Side-chain changes in a minibinder against ribosomal protein bS16

The target was bS16, a protein of the small ribosomal subunit, from Bacteroidota.

Target sequence: MPVKIRLQRMGRKKAPFYHIVIADSRSPRDGRFIEKIGTYNPTTIPASIDISSDSALTWLEKGAQPTDTVRKILSFKGILFHKHLLRGVKKGVLTQEQADVKWTQWQNDHSLKLNAAREKGRAGLKKKKNKKAAGK

Starting minibinder, 90 residues in four helices: SREDRRDARTMRTALNYRFERIGALGERAEDEEERRRLERLARQGRRILRRIRRIPDGSPEEAEEAARLFRRAQDAEPDSDYEFYIMLFQ

Predicted complex (target, then binder):
């Protein structure tokens, strides 16, 4: 009986909000689930993706199959990379300390990428505001 | 799968919400050029989302088109982190 990691719609019609859940693939989409491992709120700024890395890793190791969309969420949050590192530790290719360093580096690089995009947009808006004021 | 399509539809709904926000920014813009630009961006965003059946599995061409659009949305609403949505189309 396959177990899936999928989205469950919550919230109101004009205020979407989602749970990320572990569920039997035969369970109704918005019905019973085994465990809630996270949330996705597209209405906040920034959109909020909150997922338990430990829970996700545990279920993935047990063979839970994420939907394509959830797989992208896991990739974006670095959980699939972290899983890859931990597999390297299990195989003896990495020490746990080496994996921790690589994981921290990934998190830092990811954060810098997001911040760079924010700062580029903020700088652009600031330029428009300054032009408008100067033109007066 | 059916579950894959449902989750992809969920992401289209969420992303459509984001482009509705871009349109609302346009409606409030005092500068007419900015208003038209934001309204065009919102329309283009909703149009591309209607074309794409499965967000994670779009063609490379669709992914690049979407990425260009999401970067423009990022510039218009910098704190919204459109990088997540760019990644969904890769």
């Amino acid at each position: 009986m396959p177990v899936k990691i999928r989205l469950q719609r919550m919230g109101r019609k004009k205020a979407p909000f989602y749970h990320i859940v572990i569920a039997d693939s035969r369970s109704p989409r918005d019905g019973r689930f085994i465990e809630k491992i996270g949330t996705y709120n597209p209405t906040t700024i920034p959109a909020s993706i909150d997922i338990s890395s430990d829970s996700a890793l545990t279920w993935l190791e047990k063979g839970a199959q994420p939907t394509d969309t959830v797989r992208k969420i896991l990739s974006f949050k670095g959980i699939l990379f972290h899983k890859h590192l931990l597999r390297g530790v299990k195989k003896g290719v990495l020490t746990q300390e080496q994996a921790d360093v690589k994981w921290t580096q990934w998190q830092n690089d990811h954060s810098l990428k997001l911040n760079a995009a924010r700062e580029k947009g903020r700088a652009g808006l600031k330029k428009k505001k300054n032009k408008k004021a100067a033109g007066k | 799968s059916r579950e894959d399509r449902r989750d992809a539809r969920t992401m289209r709904t969420a992303l459509n919400y984001r482009f509705e926000r871009i349109g609302a920014l346009g409606e409030r813009a005092e500068d007419e050029e900015e208003r038209r630009r934001l309204e065009r961006l919102a329309r283009q965003g909703r149009r591309i989302l209607r074309r794409i059946r499965r967000i994670p599995d779009g063609s490379p061409e669709e992914a690049e088109e979407a990425a260009r659009l999401f970067r423009r949305a990022q510039d218009a609403e910098p704190d919204s982190d459109y990088e997540f949505y760019i990644m969904l189309f890769q």

The site was broad and largely basic. Binder helix 1 lay across the target's strands and nearby loops, from Lys4 and Arg6 past Leu7 and Tyr18 to Tyr40 and Pro42. Binder helix 4 and the loop before it met the target's Ile49, Ile73 and Phe76, along with the helical stretch from Lys113 to Leu125.

The structures and binding outcomes described here all came from prediction rather than measurement. Each mutant was compared with the template, meaning the best design at that point, beginning with the starting sequence.

1. E83I, in helix 4, was predicted to impair binding severely. The glutamate had rested against the target's Lys113 and Leu114, forming a salt bridge with the lysine, and with isoleucine the binder could not be placed reliably. Losing a charge partner for this basic helix was a plausible cause.

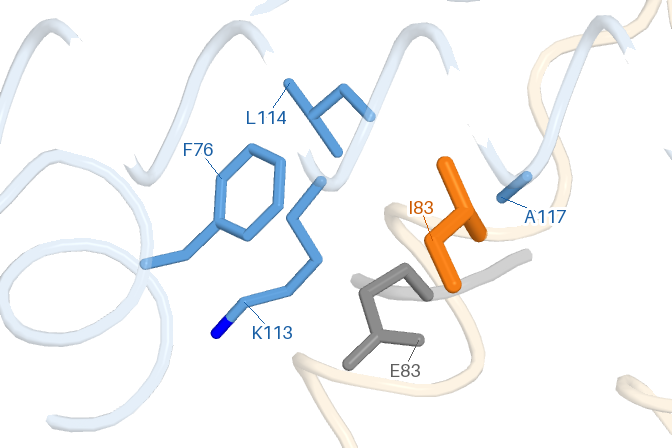
E83I, with the old side chain in gray, the new one in orange, and target Phe76, Lys113, Leu114 and Ala117 in blue. Throughout, dashed lines are the polar contacts of just the one model drawn; a bond that most other predictions lack is treated as absent in the text.

2. T10I, in helix 1, was predicted to be tolerated, with no clear gain. Isoleucine kept the threonine's contacts with target Leu7 and Tyr18 and also reached Arg29, while binder Glu3 lost its salt bridge to target Lys4. The position apparently did not need a hydroxyl. The template stayed as it was.

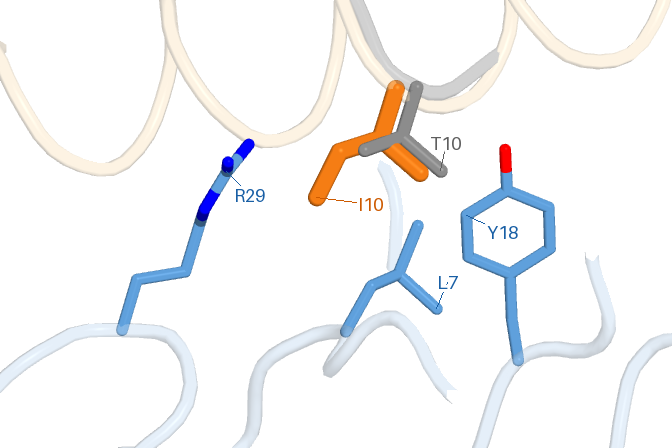
T10I beside target Leu7, Tyr18 and Arg29.

3. E3S, near the start of helix 1, gave a far poorer predicted binder. Glu3 had paired with the target's Lys4 and Arg6, and the serine mutant had no dependable docking arrangement. A short, neutral side chain probably could not stand in for an acid at this basic patch.

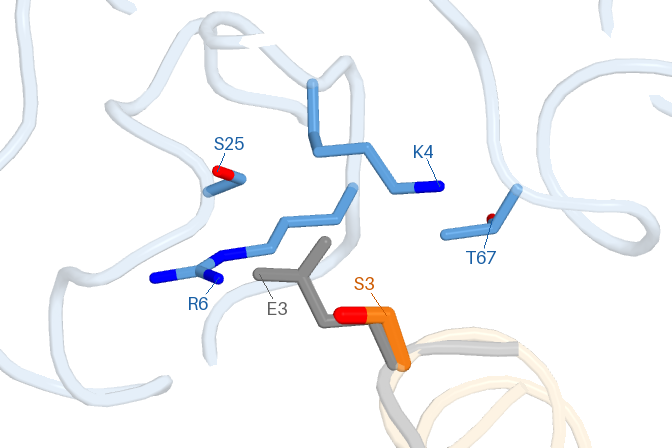
E3S with target Lys4, Arg6, Ser25 and Thr67.

4. For R6E/R18S, both in helix 1, the predicted effect was negative. Binder Arg6 had lain against target Arg29, which glutamate only grazed despite its complementary charge. Binder Arg18 had hydrogen-bonded to the backbone of target Pro42 and Thr44, and serine kept only the Pro42 bond. The binder also shifted, its Asp7 gaining hydrogen bonds to target Asp68 and Thr69 as its Asp4 let go of Asp68. Neither change could be blamed alone.

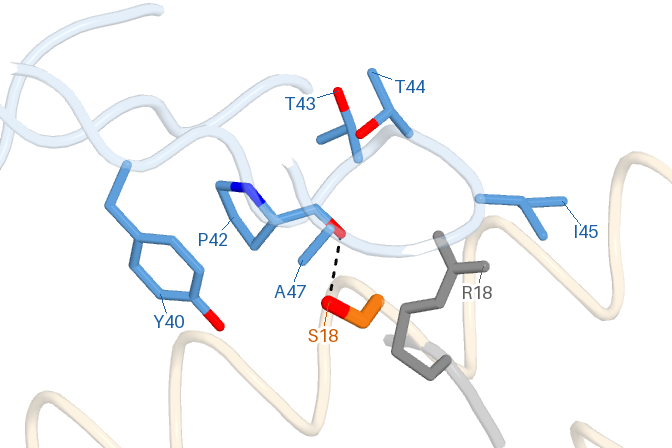
R18S beside target Tyr40, Pro42, Thr43, Thr44 and Ile45.

5. E3D/F84L, in helices 1 and 4, made the design less likely to bind, by the model. Aspartate retained the salt bridge to target Arg6 but not the one to Lys4. Binder Phe84 had nestled among target Ile49, Ile73 and Phe76, whereas leucine touched Tyr40 instead. In the shifted complex, binder Tyr85 lost its hydrogen bond to that tyrosine. Leaving the hydrophobic patch looked costly, though this mutant did not separate the two changes.

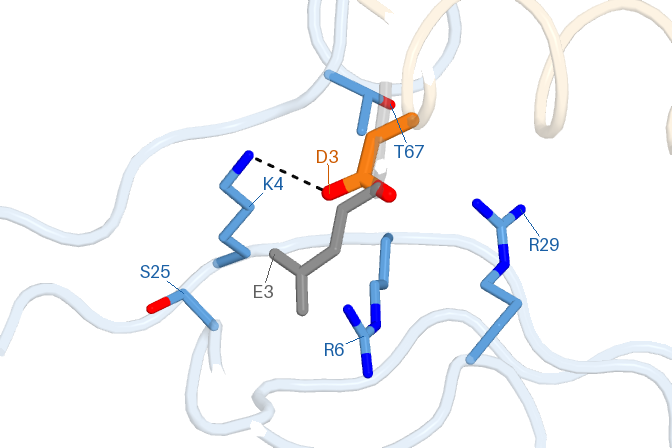
E3D with target Lys4, Arg6, Ser25, Arg29 and Thr67.

6. P78E, in the loop before helix 4, was predicted to be highly damaging. Proline had fitted against target Arg118, Gly121, Arg122 and Leu125, and no convincing complex emerged with glutamate. An acid might seem suited to those arginines, but the glycine leaves a shallow hollow on the helix that probably favored a compact ring. Proline may also have stiffened the binder's loop.

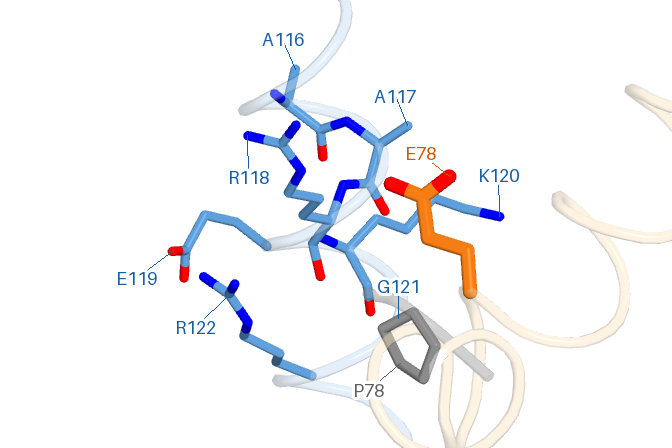
P78E overlaid on the template's pose, with target residues Ala116 through Arg122.

7. F84R, in helix 4, had a strongly negative predicted effect. Phenylalanine had covered target Ile49, Ile73 and Phe76, and the arginine mutant could not be docked with any certainty. Burying a positive charge among those nonpolar side chains, on an already basic protein, would be expected to cost a good deal.

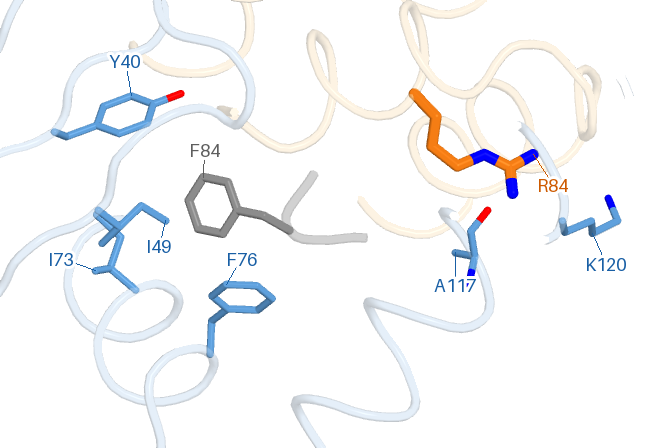
F84R overlaid on the template's pose, near target Tyr40, Ile49, Ile73 and Phe76.

8. With Q74V/F84L, in helices 3 and 4, the design was much less likely to bind, by the model. Binder Gln74 had touched target Ala117 while Phe84 occupied the hydrophobic patch, and the mutant's placement was too uncertain to assign new contacts. Every mutant lacking Phe84 had so far fared badly, which cast suspicion on the leucine without clearing the valine.

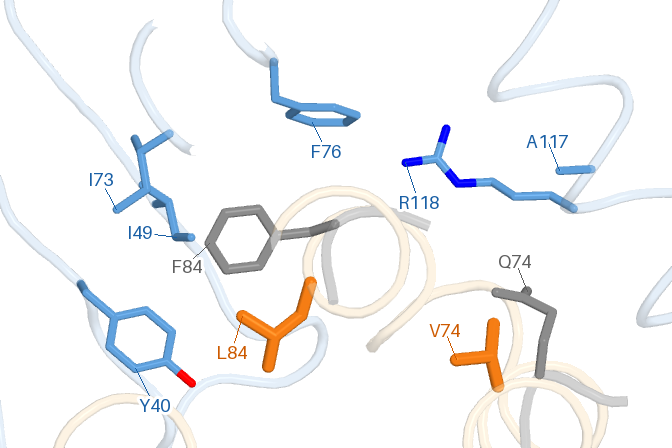
Q74V/F84L with target Tyr40, Ile49, Ile73, Phe76, Ala117 and Arg118.

9. I48L, in helix 2, gave a better predicted binder. Neither side chain made lasting contact with the target. Elsewhere, binder Phe84 gained a contact with target Lys72, and binder Glu3 lost its salt bridge to target Lys4. These contacts did not really explain the gain, which may have come from packing within the binder. This mutant became the template.

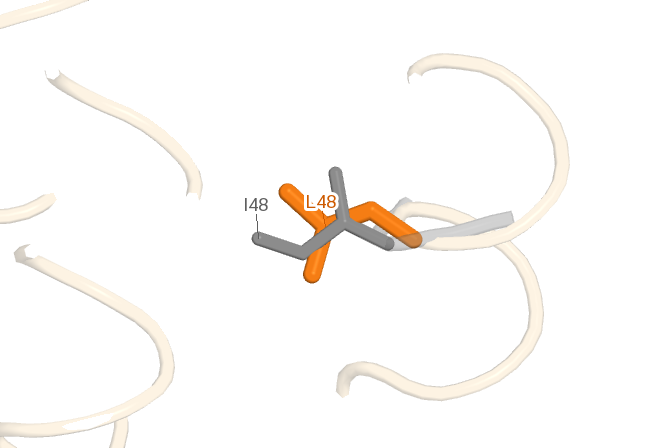
I48L, with no target residue near enough to be drawn.

10. R18I, in helix 1, was predicted to be very damaging. The arginine had leaned on target Pro42 and hydrogen-bonded to the backbone of Pro42 and Thr44, and isoleucine left no trustworthy complex. Its branched, nonpolar side chain cannot donate a hydrogen bond. Together with the milder loss in mutant 4, where serine kept the Pro42 bond, this suggested that the target loop favored a donor here.

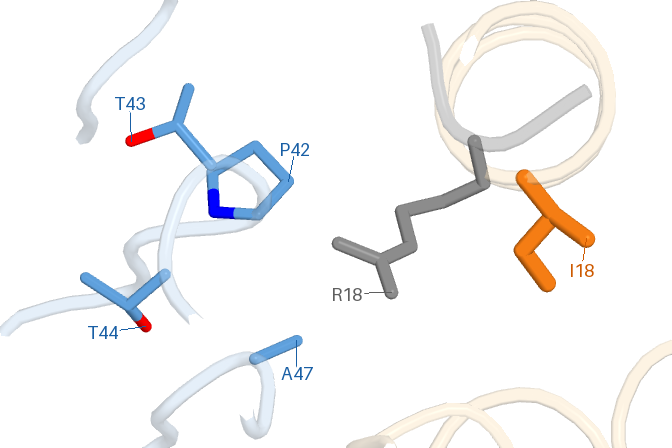
R18I overlaid on the template's pose, beside target Pro42, Thr43, Thr44 and Ala47.

11. E3D, now made alone in helix 1, was predicted to improve binding. In this template Glu3 merely touched target Lys4, whereas aspartate lay against both Lys4 and Arg6 and formed a salt bridge with the arginine. The shorter acid seemed to position its charge better, which also pointed to F84L as the likelier problem in mutant 5. E3D joined I48L in the template.

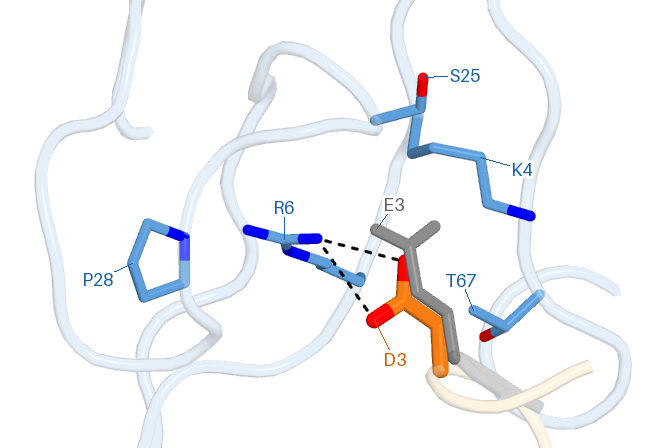
E3D among target Lys4, Arg6, Ser25, Pro28 and Thr67.

12. D7G, in helix 1, produced a much poorer predicted binder. Asp7 had been tucked among target Leu7, Thr67 and Thr69, hydrogen-bonding to the Leu7 backbone and to Thr67. With glycine, no reliable binding mode was found. Removing the side chain presumably took away a polar anchor, and glycine may have loosened the helix too.

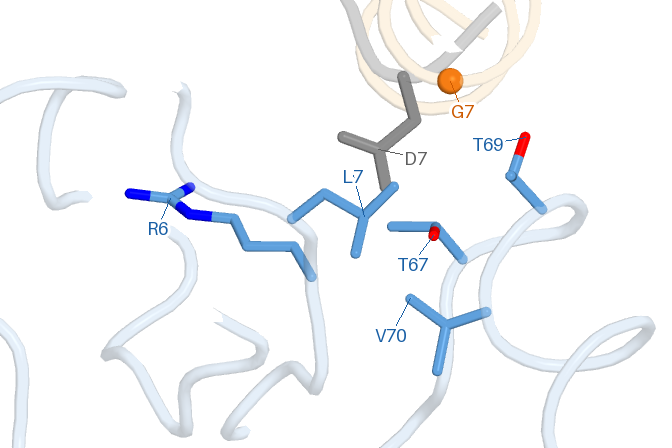
D7G with target Arg6, Leu7, Thr67, Thr69 and Val70.

13. For R37S/S80F, in helix 2 and the loop before helix 4, the predicted effect was neutral. Serine at position 37 removed a positive charge near target Lys128 and made no persistent contact. Binder Ser80 had only brushed target Ile45 and Pro46, and phenylalanine settled against Ala47. Other contacts were traded, with binder Tyr17 reaching target Pro16 and binder Arg21 leaving target Ile45. Gains and losses may have cancelled, and neither change was kept.

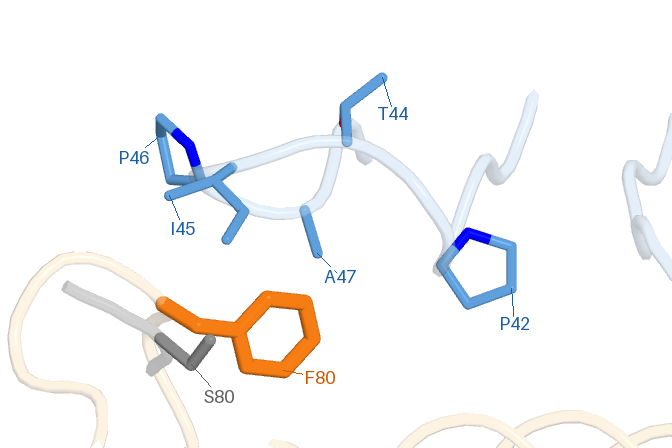
S80F beside target Pro42, Thr44, Ile45, Pro46 and Ala47.

14. S1L, at the binder's amino terminus, was predicted to impair binding greatly. Serine had only skimmed target Lys4, and leucine found no steady partner, so the local contacts did not explain so large a loss. Farther away, binder Asp57 and Asp75 lost their salt bridges to target Lys72 and Lys120, respectively. Serine often caps the start of a helix, and one possibility was that it had steadied helix 1.

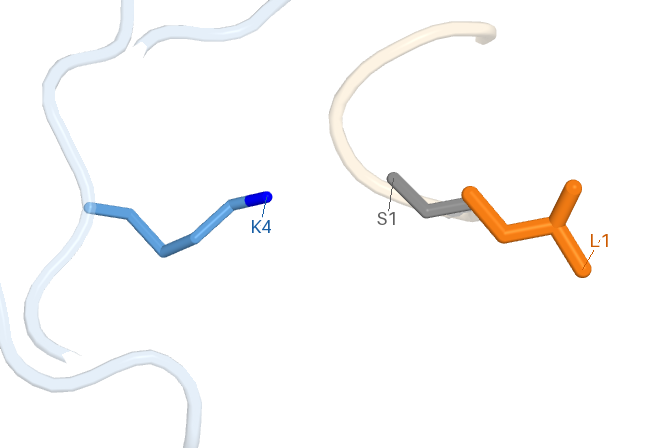
S1L with target Lys4.

15. T10L/T13E, a turn apart on helix 1, made the design more likely to bind, by the model. Leucine kept the contacts with target Leu7 and Tyr18, added Arg9, and hydrogen-bonded to Tyr18 through its backbone. Binder Thr13 had hardly reached that tyrosine, but glutamate hydrogen-bonded to it and formed a salt bridge with target Arg9. Binder Ala14 and Tyr17 also gained contacts with target Tyr18 and Pro16, respectively. Fuller packing and charge pairing could both have helped, and the two changes entered the template together.

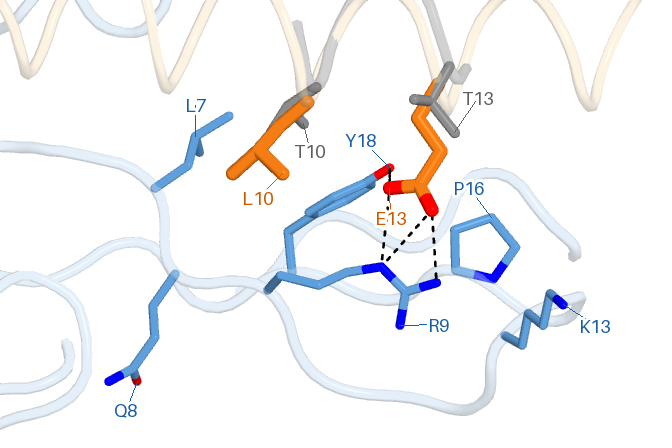
T10L/T13E with target Leu7, Gln8, Arg9, Lys13, Pro16 and Tyr18.

16. E13Y/R37Y, in helices 1 and 2, was a poorer predicted binder. Tyrosine at position 13 gave up the glutamate's bonds to target Arg9 and Tyr18, instead touching Lys14 and Pro16 and hydrogen-bonding to the Lys14 backbone. Binder residue 37, formerly near target Lys128, now lay against Arg122. The binder shifted, and helix 1 lost contacts with target Tyr40, Pro42 and Ile45. The missing salt bridge was a reasonable suspect, but either tyrosine could have driven the movement.

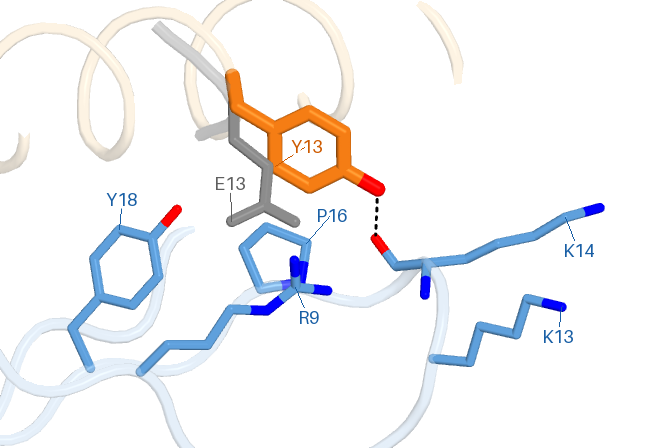
E13Y near target Arg9, Lys13, Lys14, Pro16 and Tyr18.

17. Q74V/E83I, in helices 3 and 4, was predicted to impair binding. Valine made only glancing contact with target Ala117, where glutamine had rested, and with Gly121. Isoleucine touched target Leu114 and Ala117 but lost the salt bridge to Lys113. This agreed with mutant 1 in suggesting a preference for an acid at binder position 83, although the loss was smaller here and the valine's share was unknown.

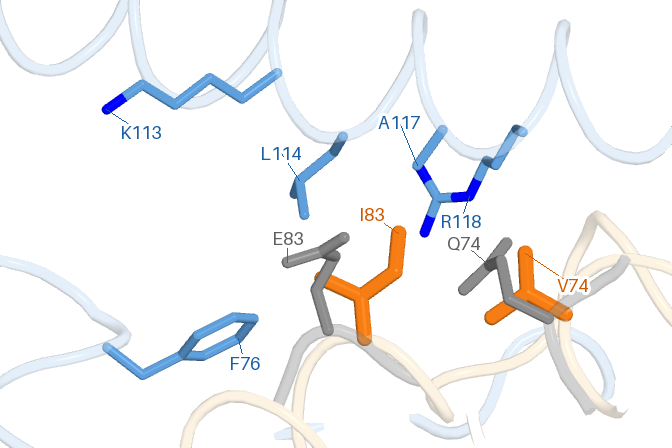
Q74V/E83I with target Phe76, Lys113, Leu114, Ala117 and Arg118.

18. F84L, made alone in helix 4, was predicted to be severely damaging. Phenylalanine had engaged target Ile49, Ile73 and Phe76, while leucine held no consistent target contact, and binder Met87 came away from target Lys72. This isolated the change shared by mutants 5 and 8. Hydrophobicity alone was apparently insufficient, and the patch seemed to need the ring's reach and broad face.

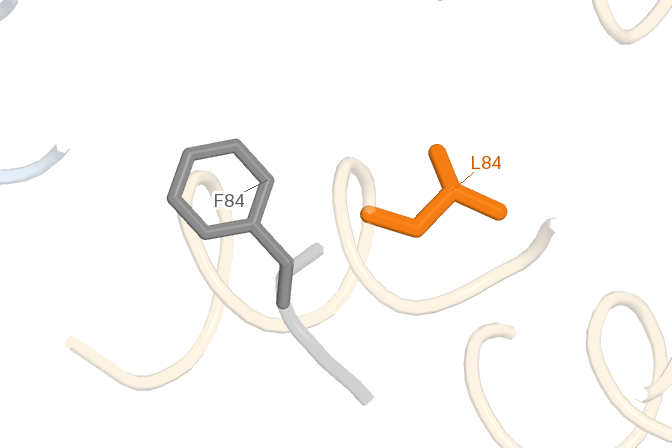
F84L with the template overlaid on the mutant's pose, and no target residue near enough to be drawn.

19. A14V/L88A, in helices 1 and 4, had a negative predicted effect. Valine touched target Tyr18, Tyr40 and Pro42, as alanine had, but binder Tyr17 and Arg18 no longer rested against that proline. Binder Ala88 still met target Lys72, as leucine had, and added a hydrogen bond from its own backbone. Valine may have crowded helix 1 away from the target loop, or alanine may have covered the lysine less well. Neither change was carried forward.

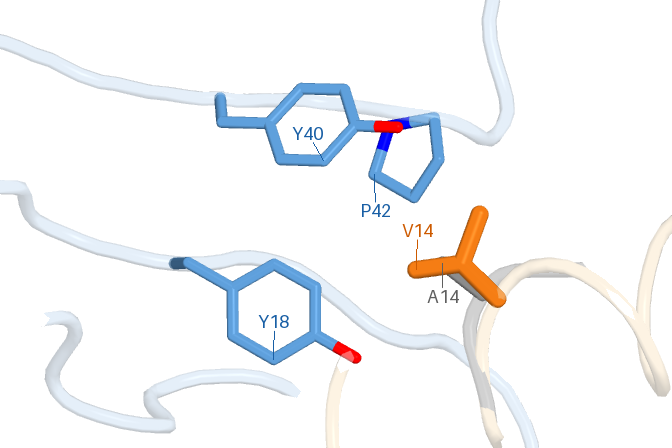
A14V against target Tyr18, Tyr40 and Pro42.

The best design overall was mutant 15, which carried E3D/T10L/T13E/I48L. It was a far better predicted binder than the starting design, and its interface was modelled with confidence.

Final sequence: SRDDRRDARLMREALNYRFERIGALGERAEDEEERRRLERLARQGRRLLRRIRRIPDGSPEEAEEAARLFRRAQDAEPDSDYEFYIMLFQ

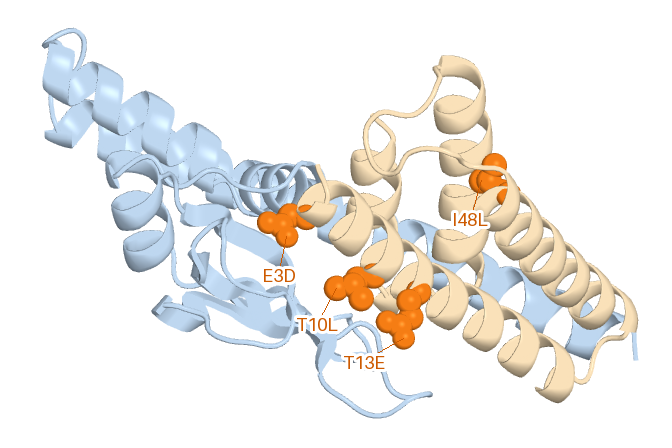
The whole final complex, with the target in pale blue, the binder in pale orange, and the side chains that differ from the start as orange spheres.

Taken together, the predictions favored a binder that set acids against this target's basic side chains while fitting its nonpolar patches closely. On binder helix 1, that meant a short acid at position 3 for target Arg6, aspartate at position 7 for the target's Leu7 backbone and Thr67, and a hydrogen-bond donor such as arginine at position 18 for the target's Pro42 loop. Leucine at binder position 10 and glutamate at 13 were favored as a pair around target Arg9 and Tyr18. At the other end of the interface, the predictions favored proline at binder position 78 over target Gly121, glutamate at 83 for target Lys113, and phenylalanine at 84 on target Ile49, Ile73 and Phe76. Away from the interface, leucine was preferred to isoleucine at binder position 48.

The predictions argued against removing those acids, putting a charge in place of binder Pro78 or Phe84, shrinking Phe84 to leucine, or replacing binder Ser1 or Arg18 with a branched hydrophobic side chain. Extra negative charge was not favored in itself, even on so basic a target. It appeared useful where it reached a specific partner without displacing a residue that already fitted.